Scientist: A lone histidine sits among the greasy side chains and arginines of this site on ornithine carbamoyltransferase, from an unclassified Ideonella.

The target sequence is: MPQPDSATSARRRFMLNSLPPPVQGSSAPLSASERTGLMASARALKQSVLGGAPRPSLRGTNLGLVTESEGSGEAALFQAAALELGARVVCIRPSVAHIASPDAVRDTARVLGRLYAALECQGLPPAVVAQIRQHAGVPVFDSLAGNDHPSAALAMELGDEAEGGLNRRCVLQAALLGALAAA

The starting minibinder is: SNYSDFILKRIDVSTEDGRFIVRLHLYTEDGSRAMTVIFTFYEDGTITLELKPGNEDGIEDEEEYDDDDDDDDYDFELDEVRAVRDALRERRDR

Predicted starting complex, target first:
Amino acid sequence: MPQPDSATSARRRFMLNSLPPPVQGSSAPLSASERTGLMASARALKQSVLGGAPRPSLRGTNLGLVTESEGSGEAALFQAAALELGARVVCIRPSVAHIASPDAVRDTARVLGRLYAALECQGLPPAVVAQIRQHAGVPVFDSLAGNDHPSAALAMELGDEAEGGLNRRCVLQAALLGALAAA
Amino acid sequence: SNYSDFILKRIDVSTEDGRFIVRLHLYTEDGSRAMTVIFTFYEDGTITLELKPGNEDGIEDEEEYDDDDDDDDYDFELDEVRAVRDALRERRDR
């Protein structure tokens, strides 16, 4: 049953924080609602940076980065975006045999969900990410920092190409902050 | 506590011969000291804890810490070690 007055609800403690969670699955298109909310939040973050106003802080927040390739550009982008907000990122590297075992993946997801407020998965089969999402109990992203993630195209719409790196990080940060607030 | 100055840098998870192995790689902030905490979960439900000084990734002769021990000195100020132990104990009860 939809909530007919969610736009007027005072239960959200941060007004810019009513973004829907990121899309499940790494390549699925964003809904109109997800796109609108994500763009609004990313724009506000960018204006804060450009105007010297404080951004939401993730100081004291621990995030997990599940990847076999911690030195990749995709991993570096996620780490940089999270660090700019004050979060700490810990890399988790699973073996190939571990990924092939659904029971092992489930148990690992439960551990990681007790350790971290959210997880970014990169380079994992979609079925493995789905298992992690099912059991972690925290927001789980699939390649949020990836070039093919639907949110990456929104960085091009955010504004000046001369600040493309800032635009990309702001979109990523908006998605991250929105998911953490909804959790 | 021996863990109060350590920061968790990396977690390696692997599955070997029906065992889950979780390696927590810990370093002091200045990088001068390292420690690896190794949890092994066996098919029979046994969980072992091994603390190895330095950055050694190999499995040594197993030293079994009693996870039912009421003395929690080893993980007093390192929430990650406690969380891993608690999650592995929860798996054992299934």

How do they meet?

Colleague: Every structure and binding outcome here comes from computation, not measurement. The binder's first strand pairs with the target strand at Cys91 and Arg93, and reaches that histidine, His98. The binder's helix lies against target Asp107, Val111 and Arg114.

Scientist: Would you expect binder Asp12 to Glu to help engagement?

Colleague: No, it should hinder it badly. Asp12 packs against target Arg93 and forms a salt bridge with it. Glu keeps the charge, yet no reliable pose emerges, so perhaps the extra length fits poorly. The starting design remains the reference, our best so far.

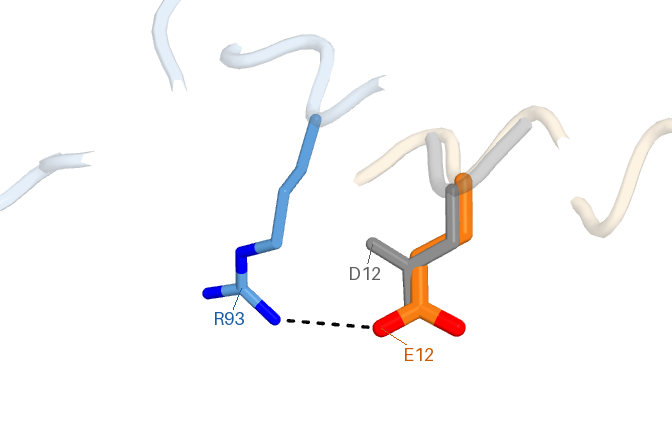
Asp12 to Glu beside target Arg93, with the old side chain gray, the new one orange and target residues blue. Here and below, any dashes link polar atoms that lie close in one sampled model; the discussion ignores those that don't recur across predictions.

Scientist: Imagine Ile11 to Met with Val13 to Phe. How would affinity compare?

Colleague: It is predicted to be much higher. Both positions keep their backbone hydrogen bonds. Met11 trades target Val90 for Leu115, retaining Ile92 and Tyr116. Phe13 gives up Pro94, keeps His98 and Thr108, and reaches Ile92, Val111 and Leu112. The ring plausibly fills a hydrophobic pocket, though this step cannot divide the credit. Both edits enter the reference.

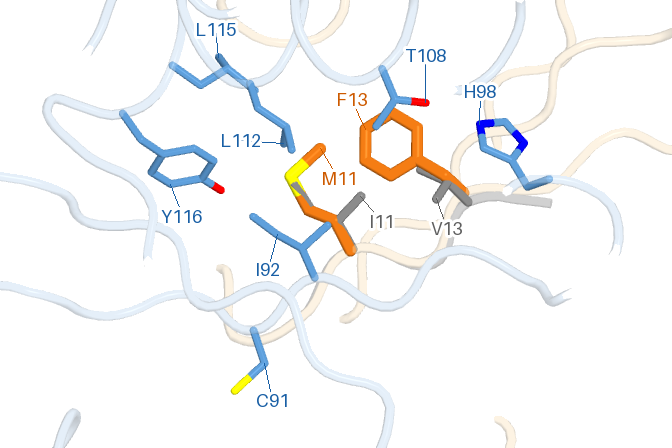
Ile11 to Met and Val13 to Phe among target Ile92, His98, Thr108, Leu112, Leu115 and Tyr116.

Scientist: Where does Leu88 to Phe with Glu90 to Tyr stand?

Colleague: Far behind the reference in the predictions, with no dependable pose. In the binder's helix, Leu88 has no steady target contact, while Glu90 pairs with target Arg114. Losing that charge or adding bulk could be responsible. Neither edit stays.

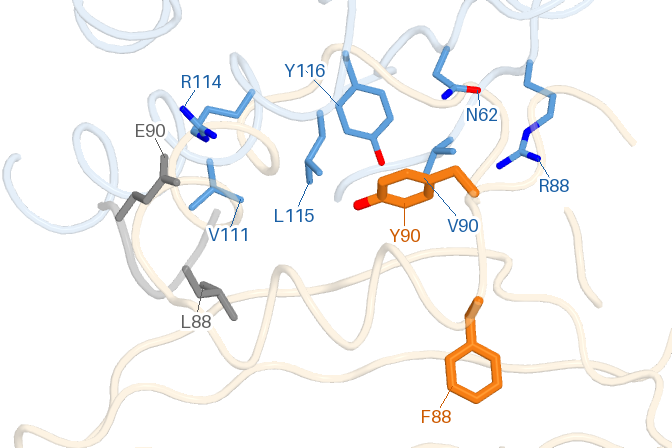
Leu88 to Phe and Glu90 to Tyr laid onto the earlier pose, near target Val111, Arg114 and Leu115.

Scientist: Should Ala87 to Gln with Leu88 to Phe help?

Colleague: No, engagement should suffer greatly. Gln87 keeps alanine's contact with target Val111 and adds Arg110, while Phe88 newly meets Asp107 and Val111. But binder Phe13 loses Val111, suggesting that the bulkier helix competes with the ring. The reference holds.

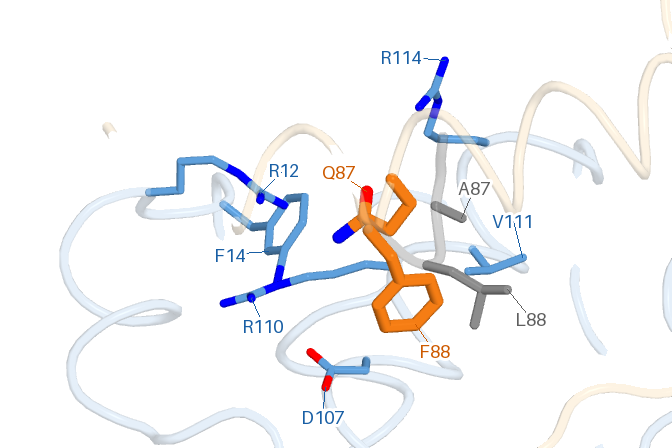
Ala87 to Gln and Leu88 to Phe near target Asp107, Arg110 and Val111, with the old binder laid onto the new pose.

Scientist: Suppose the edits are Thr15 to Asn and Ala87 to Arg. What happens to affinity?

Colleague: Predicted affinity falls sharply, and the pose becomes uncertain. Thr15, on the first strand, hydrogen-bonds to target His98, and Ala87 rests on Val111. Asn may miss that bond, or Arg may crowd the helix and repel target Arg114. Both are dropped.

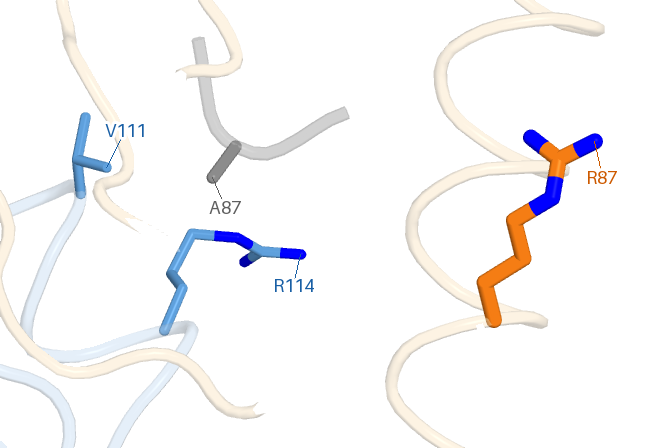
Ala87 to Arg laid onto the earlier pose, near target Val111 and Arg114.

Scientist: How does Ser14 to His with Phe20 to Thr place?

Colleague: Far behind, as modelled, and without a trustworthy pose. Ser14 only grazes target Ser95 and His98, whereas Phe20, on the second strand, lies against His98 and Asp107. Thr would cover less of that surface, but the larger His14 could also interfere. We keep neither.

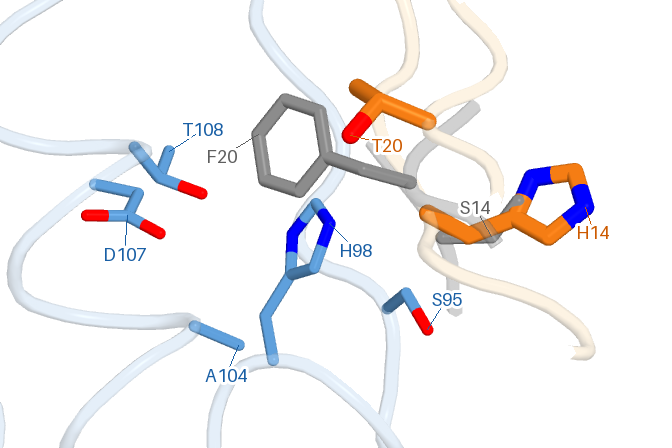
Ser14 to His and Phe20 to Thr near target Ser95, His98 and Asp107.

Scientist: Would Asp73 to Tyr help the binder engage?

Colleague: No, predicted engagement seems unaffected. This loop position has no lasting target contact with either side chain. Binder Phe20 picks up target Thr108 without evident benefit, and the reference keeps Asp73.

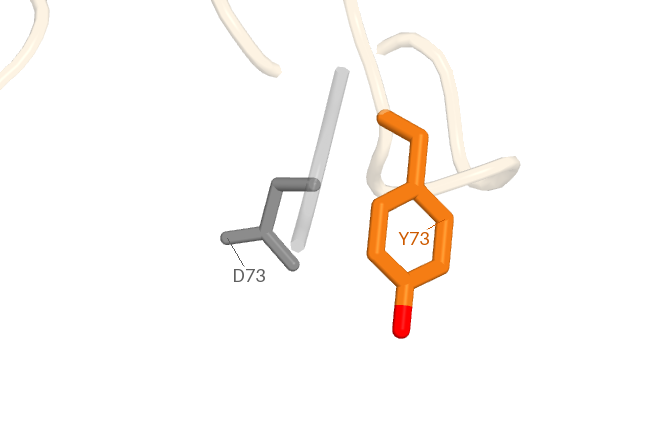
Asp73 to Tyr, with the old binder laid onto the new pose and no target residue near enough to draw.

Scientist: Picture Leu88 to His with Glu90 to Lys. How does affinity compare?

Colleague: It is expected to be much lower, with no convincing pose. Lys replaces the acidic partner of target Arg114 with a like charge, a plausible cause. Still, every variant replacing Leu88 has fared badly, so that leucine may support the binder's shape despite making no steady target contact. Both edits are discarded.

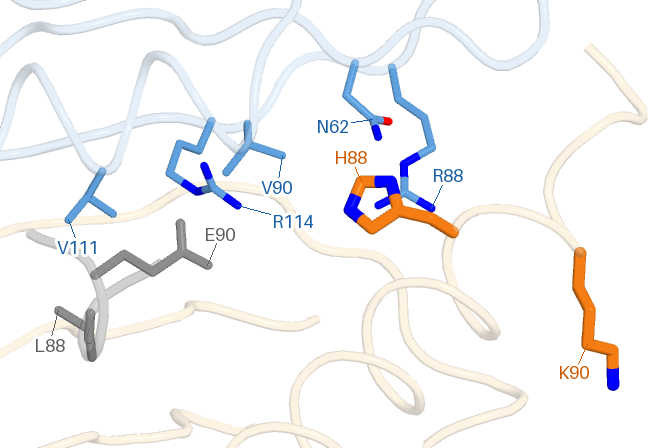
Leu88 to His and Glu90 to Lys laid onto the earlier pose, near target Val111 and Arg114.

Scientist: Where would Phe20 to Tyr with Val84 to Ile stand?

Colleague: Behind the reference, by prediction. Tyr20 keeps target His98 and Asp107, adds Ala104 and Thr108, and hydrogen-bonds to Thr108. Ile84 packs against Leu115, which valine only brushes. These gains don't explain the decline, though burying a hydroxyl costs it contact with water. The reference is unchanged.

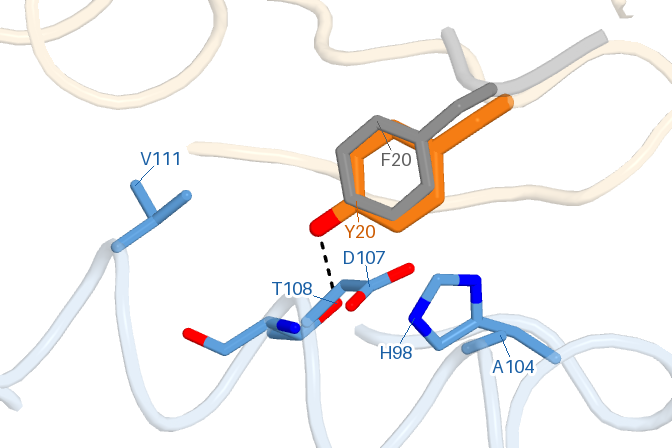
Phe20 to Tyr near target His98, Ala104, Asp107 and Thr108.

Scientist: Would you expect Ser32 to Asp with Arg91 to Leu to help?

Colleague: Yes, it should help. Loop position 32 has no steady target contact either way. Leu91 forfeits arginine's salt bridge to target Asp107 but still packs there and adds Arg110, while binder Phe20 gains Thr108. Removing a positive charge near Arg110 may pay off, although neither edit is tested alone. Both join the reference.

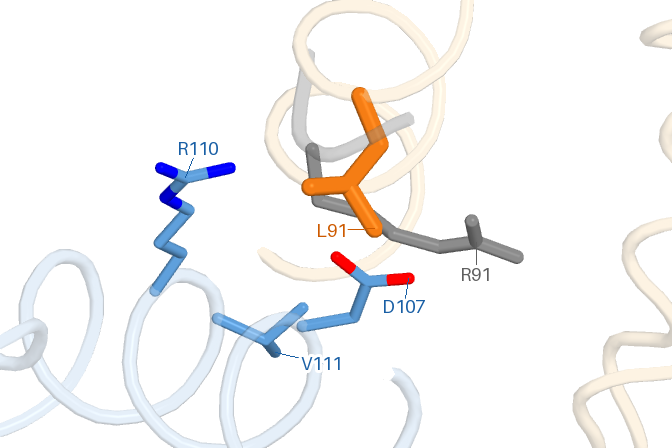
Arg91 to Leu near target Asp107, Arg110 and Val111.

Scientist: Imagine only Leu26 to Tyr differs. What about affinity?

Colleague: Computed affinity is higher. Neither side chain at this second-strand position steadily touches the target, but binder Ala83 now meets target Leu115. The effect looks indirect, perhaps a shift in how the helix sits. Tyr26 is carried forward.

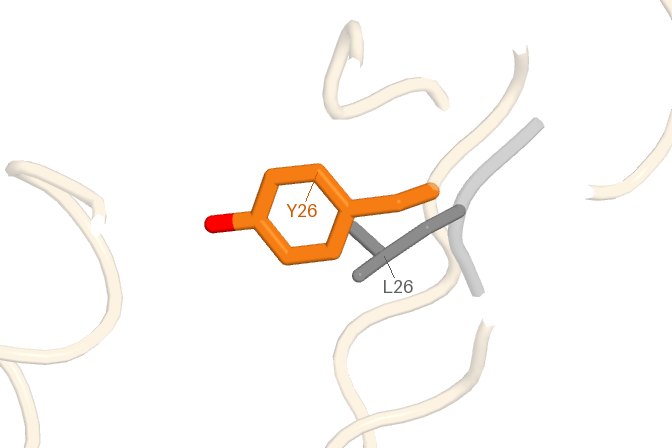
Leu26 to Tyr, with no target residue near enough to draw.

Scientist: Where does Glu80 to Lys stand?

Colleague: Far behind in the predictions. From the helix, Glu80 forms a salt bridge with target Arg88 and packs against Leu115. With Lys, no reliable pose appears, probably because attraction becomes repulsion. Glu80 stays.

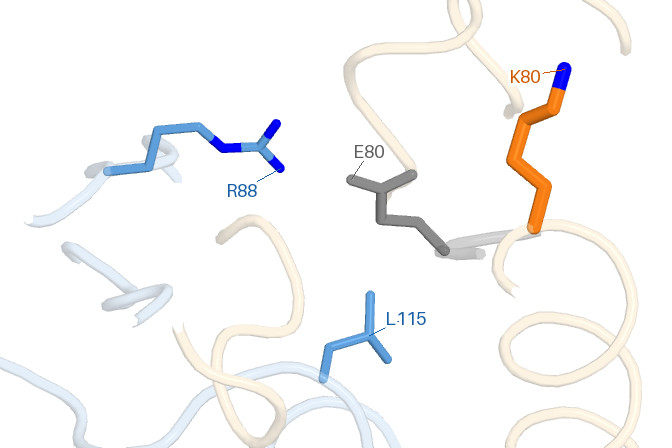
Glu80 to Lys laid onto the earlier pose, near target Arg88 and Leu115.

Scientist: Should Phe13 to Asp help engagement?

Colleague: No, it should hinder it severely. The ring nestles among target Ile92, His98, Thr108, Val111 and Leu112. Asp13 holds no steady contact, and the binder adopts a different pose. That largely nonpolar pocket presumably offers little to a carboxylate, so the edit is dropped.

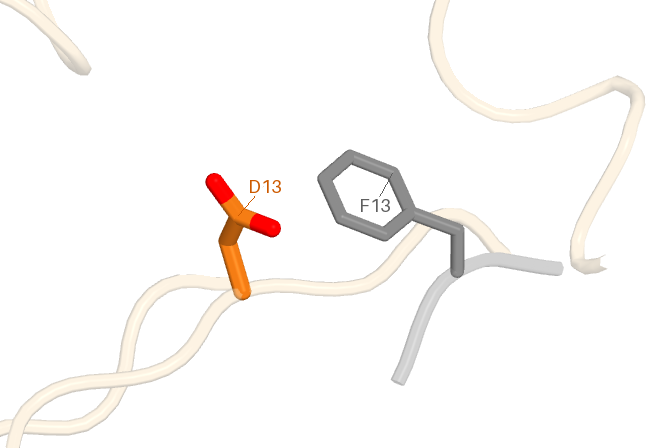
Phe13 to Asp, with the old binder laid onto the new pose and no target residue near enough to draw.

Scientist: And with Phe13 to Leu, how would affinity compare?

Colleague: It is predicted to be lower, though less drastically than with Asp. Leu13 keeps the backbone bonds to target Arg93 and Ser95 and packs against Ile92 and Thr108, but loses His98, Val111 and Leu112. Binder Met11 regains Ile92, apparently without compensating. The pocket seems to need size as well as greasiness, and Phe13 remains.

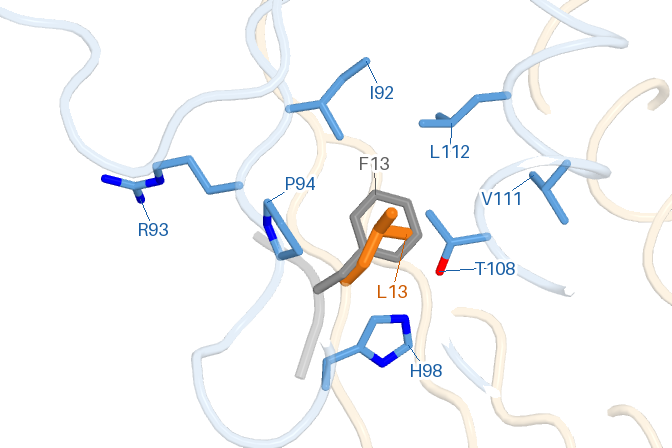
Phe13 to Leu among target Ile92, His98, Thr108, Val111 and Leu112.

Scientist: Where does Met11 to Ile with Glu90 to Gly place?

Colleague: Behind the reference, as modelled. Ile11 keeps the strand pairing and target Tyr116 but swaps Leu115 for Val90, and binder Ala83 also loses Leu115. Gly90 gives up the Arg114 salt bridge and may loosen the helix. Either edit could be responsible, and neither is kept.

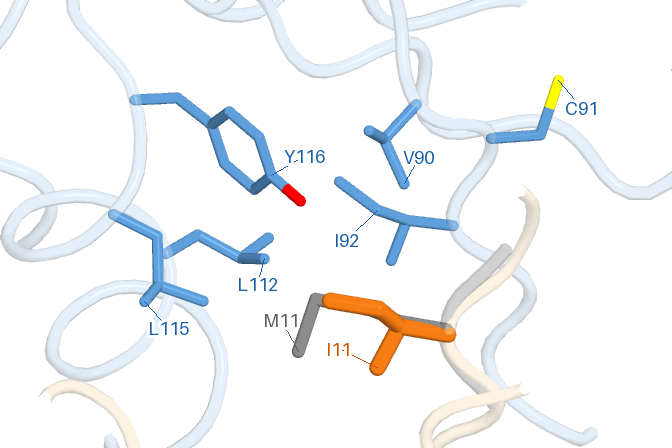
Met11 to Ile near target Val90, Leu115 and Tyr116.

Scientist: Which design comes out best overall?

Colleague: The one carrying Met11, Phe13, Tyr26, Asp32 and Leu91. It is predicted to bind far better than the start, with a confidently modelled interface.

Its sequence is: SNYSDFILKRMDFSTEDGRFIVRLHYYTEDGDRAMTVIFTFYEDGTITLELKPGNEDGIEDEEEYDDDDDDDDYDFELDEVRAVRDALRELRDR

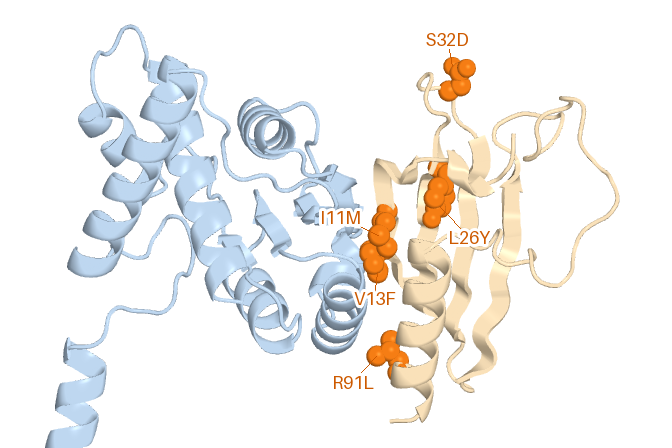
The final complex, with the target pale blue, the binder pale orange and side chains that differ from the start as orange spheres.

Scientist: So what does this target want from a binder?

Colleague: The predictions favor a strand paired with target Cys91, Arg93 and Ser95, carrying a large aromatic at binder position 13 for the pocket beside His98. They favor keeping Met11 against target Leu115 and Tyr116, and Thr15 and Phe20 against His98. On the binder's helix, they favor acids at 80 and 90 facing target Arg88 and Arg114, a small residue at 87, and leucines at 88 and 91, although only position 80 is tested alone. Binder Tyr26 appears to help indirectly.

They disfavor shrinking or charging binder position 13, lengthening Asp12, putting positive charges opposite the target's arginines, and adding bulk near target Val111. Extra contacts alone do not ensure better predicted binding.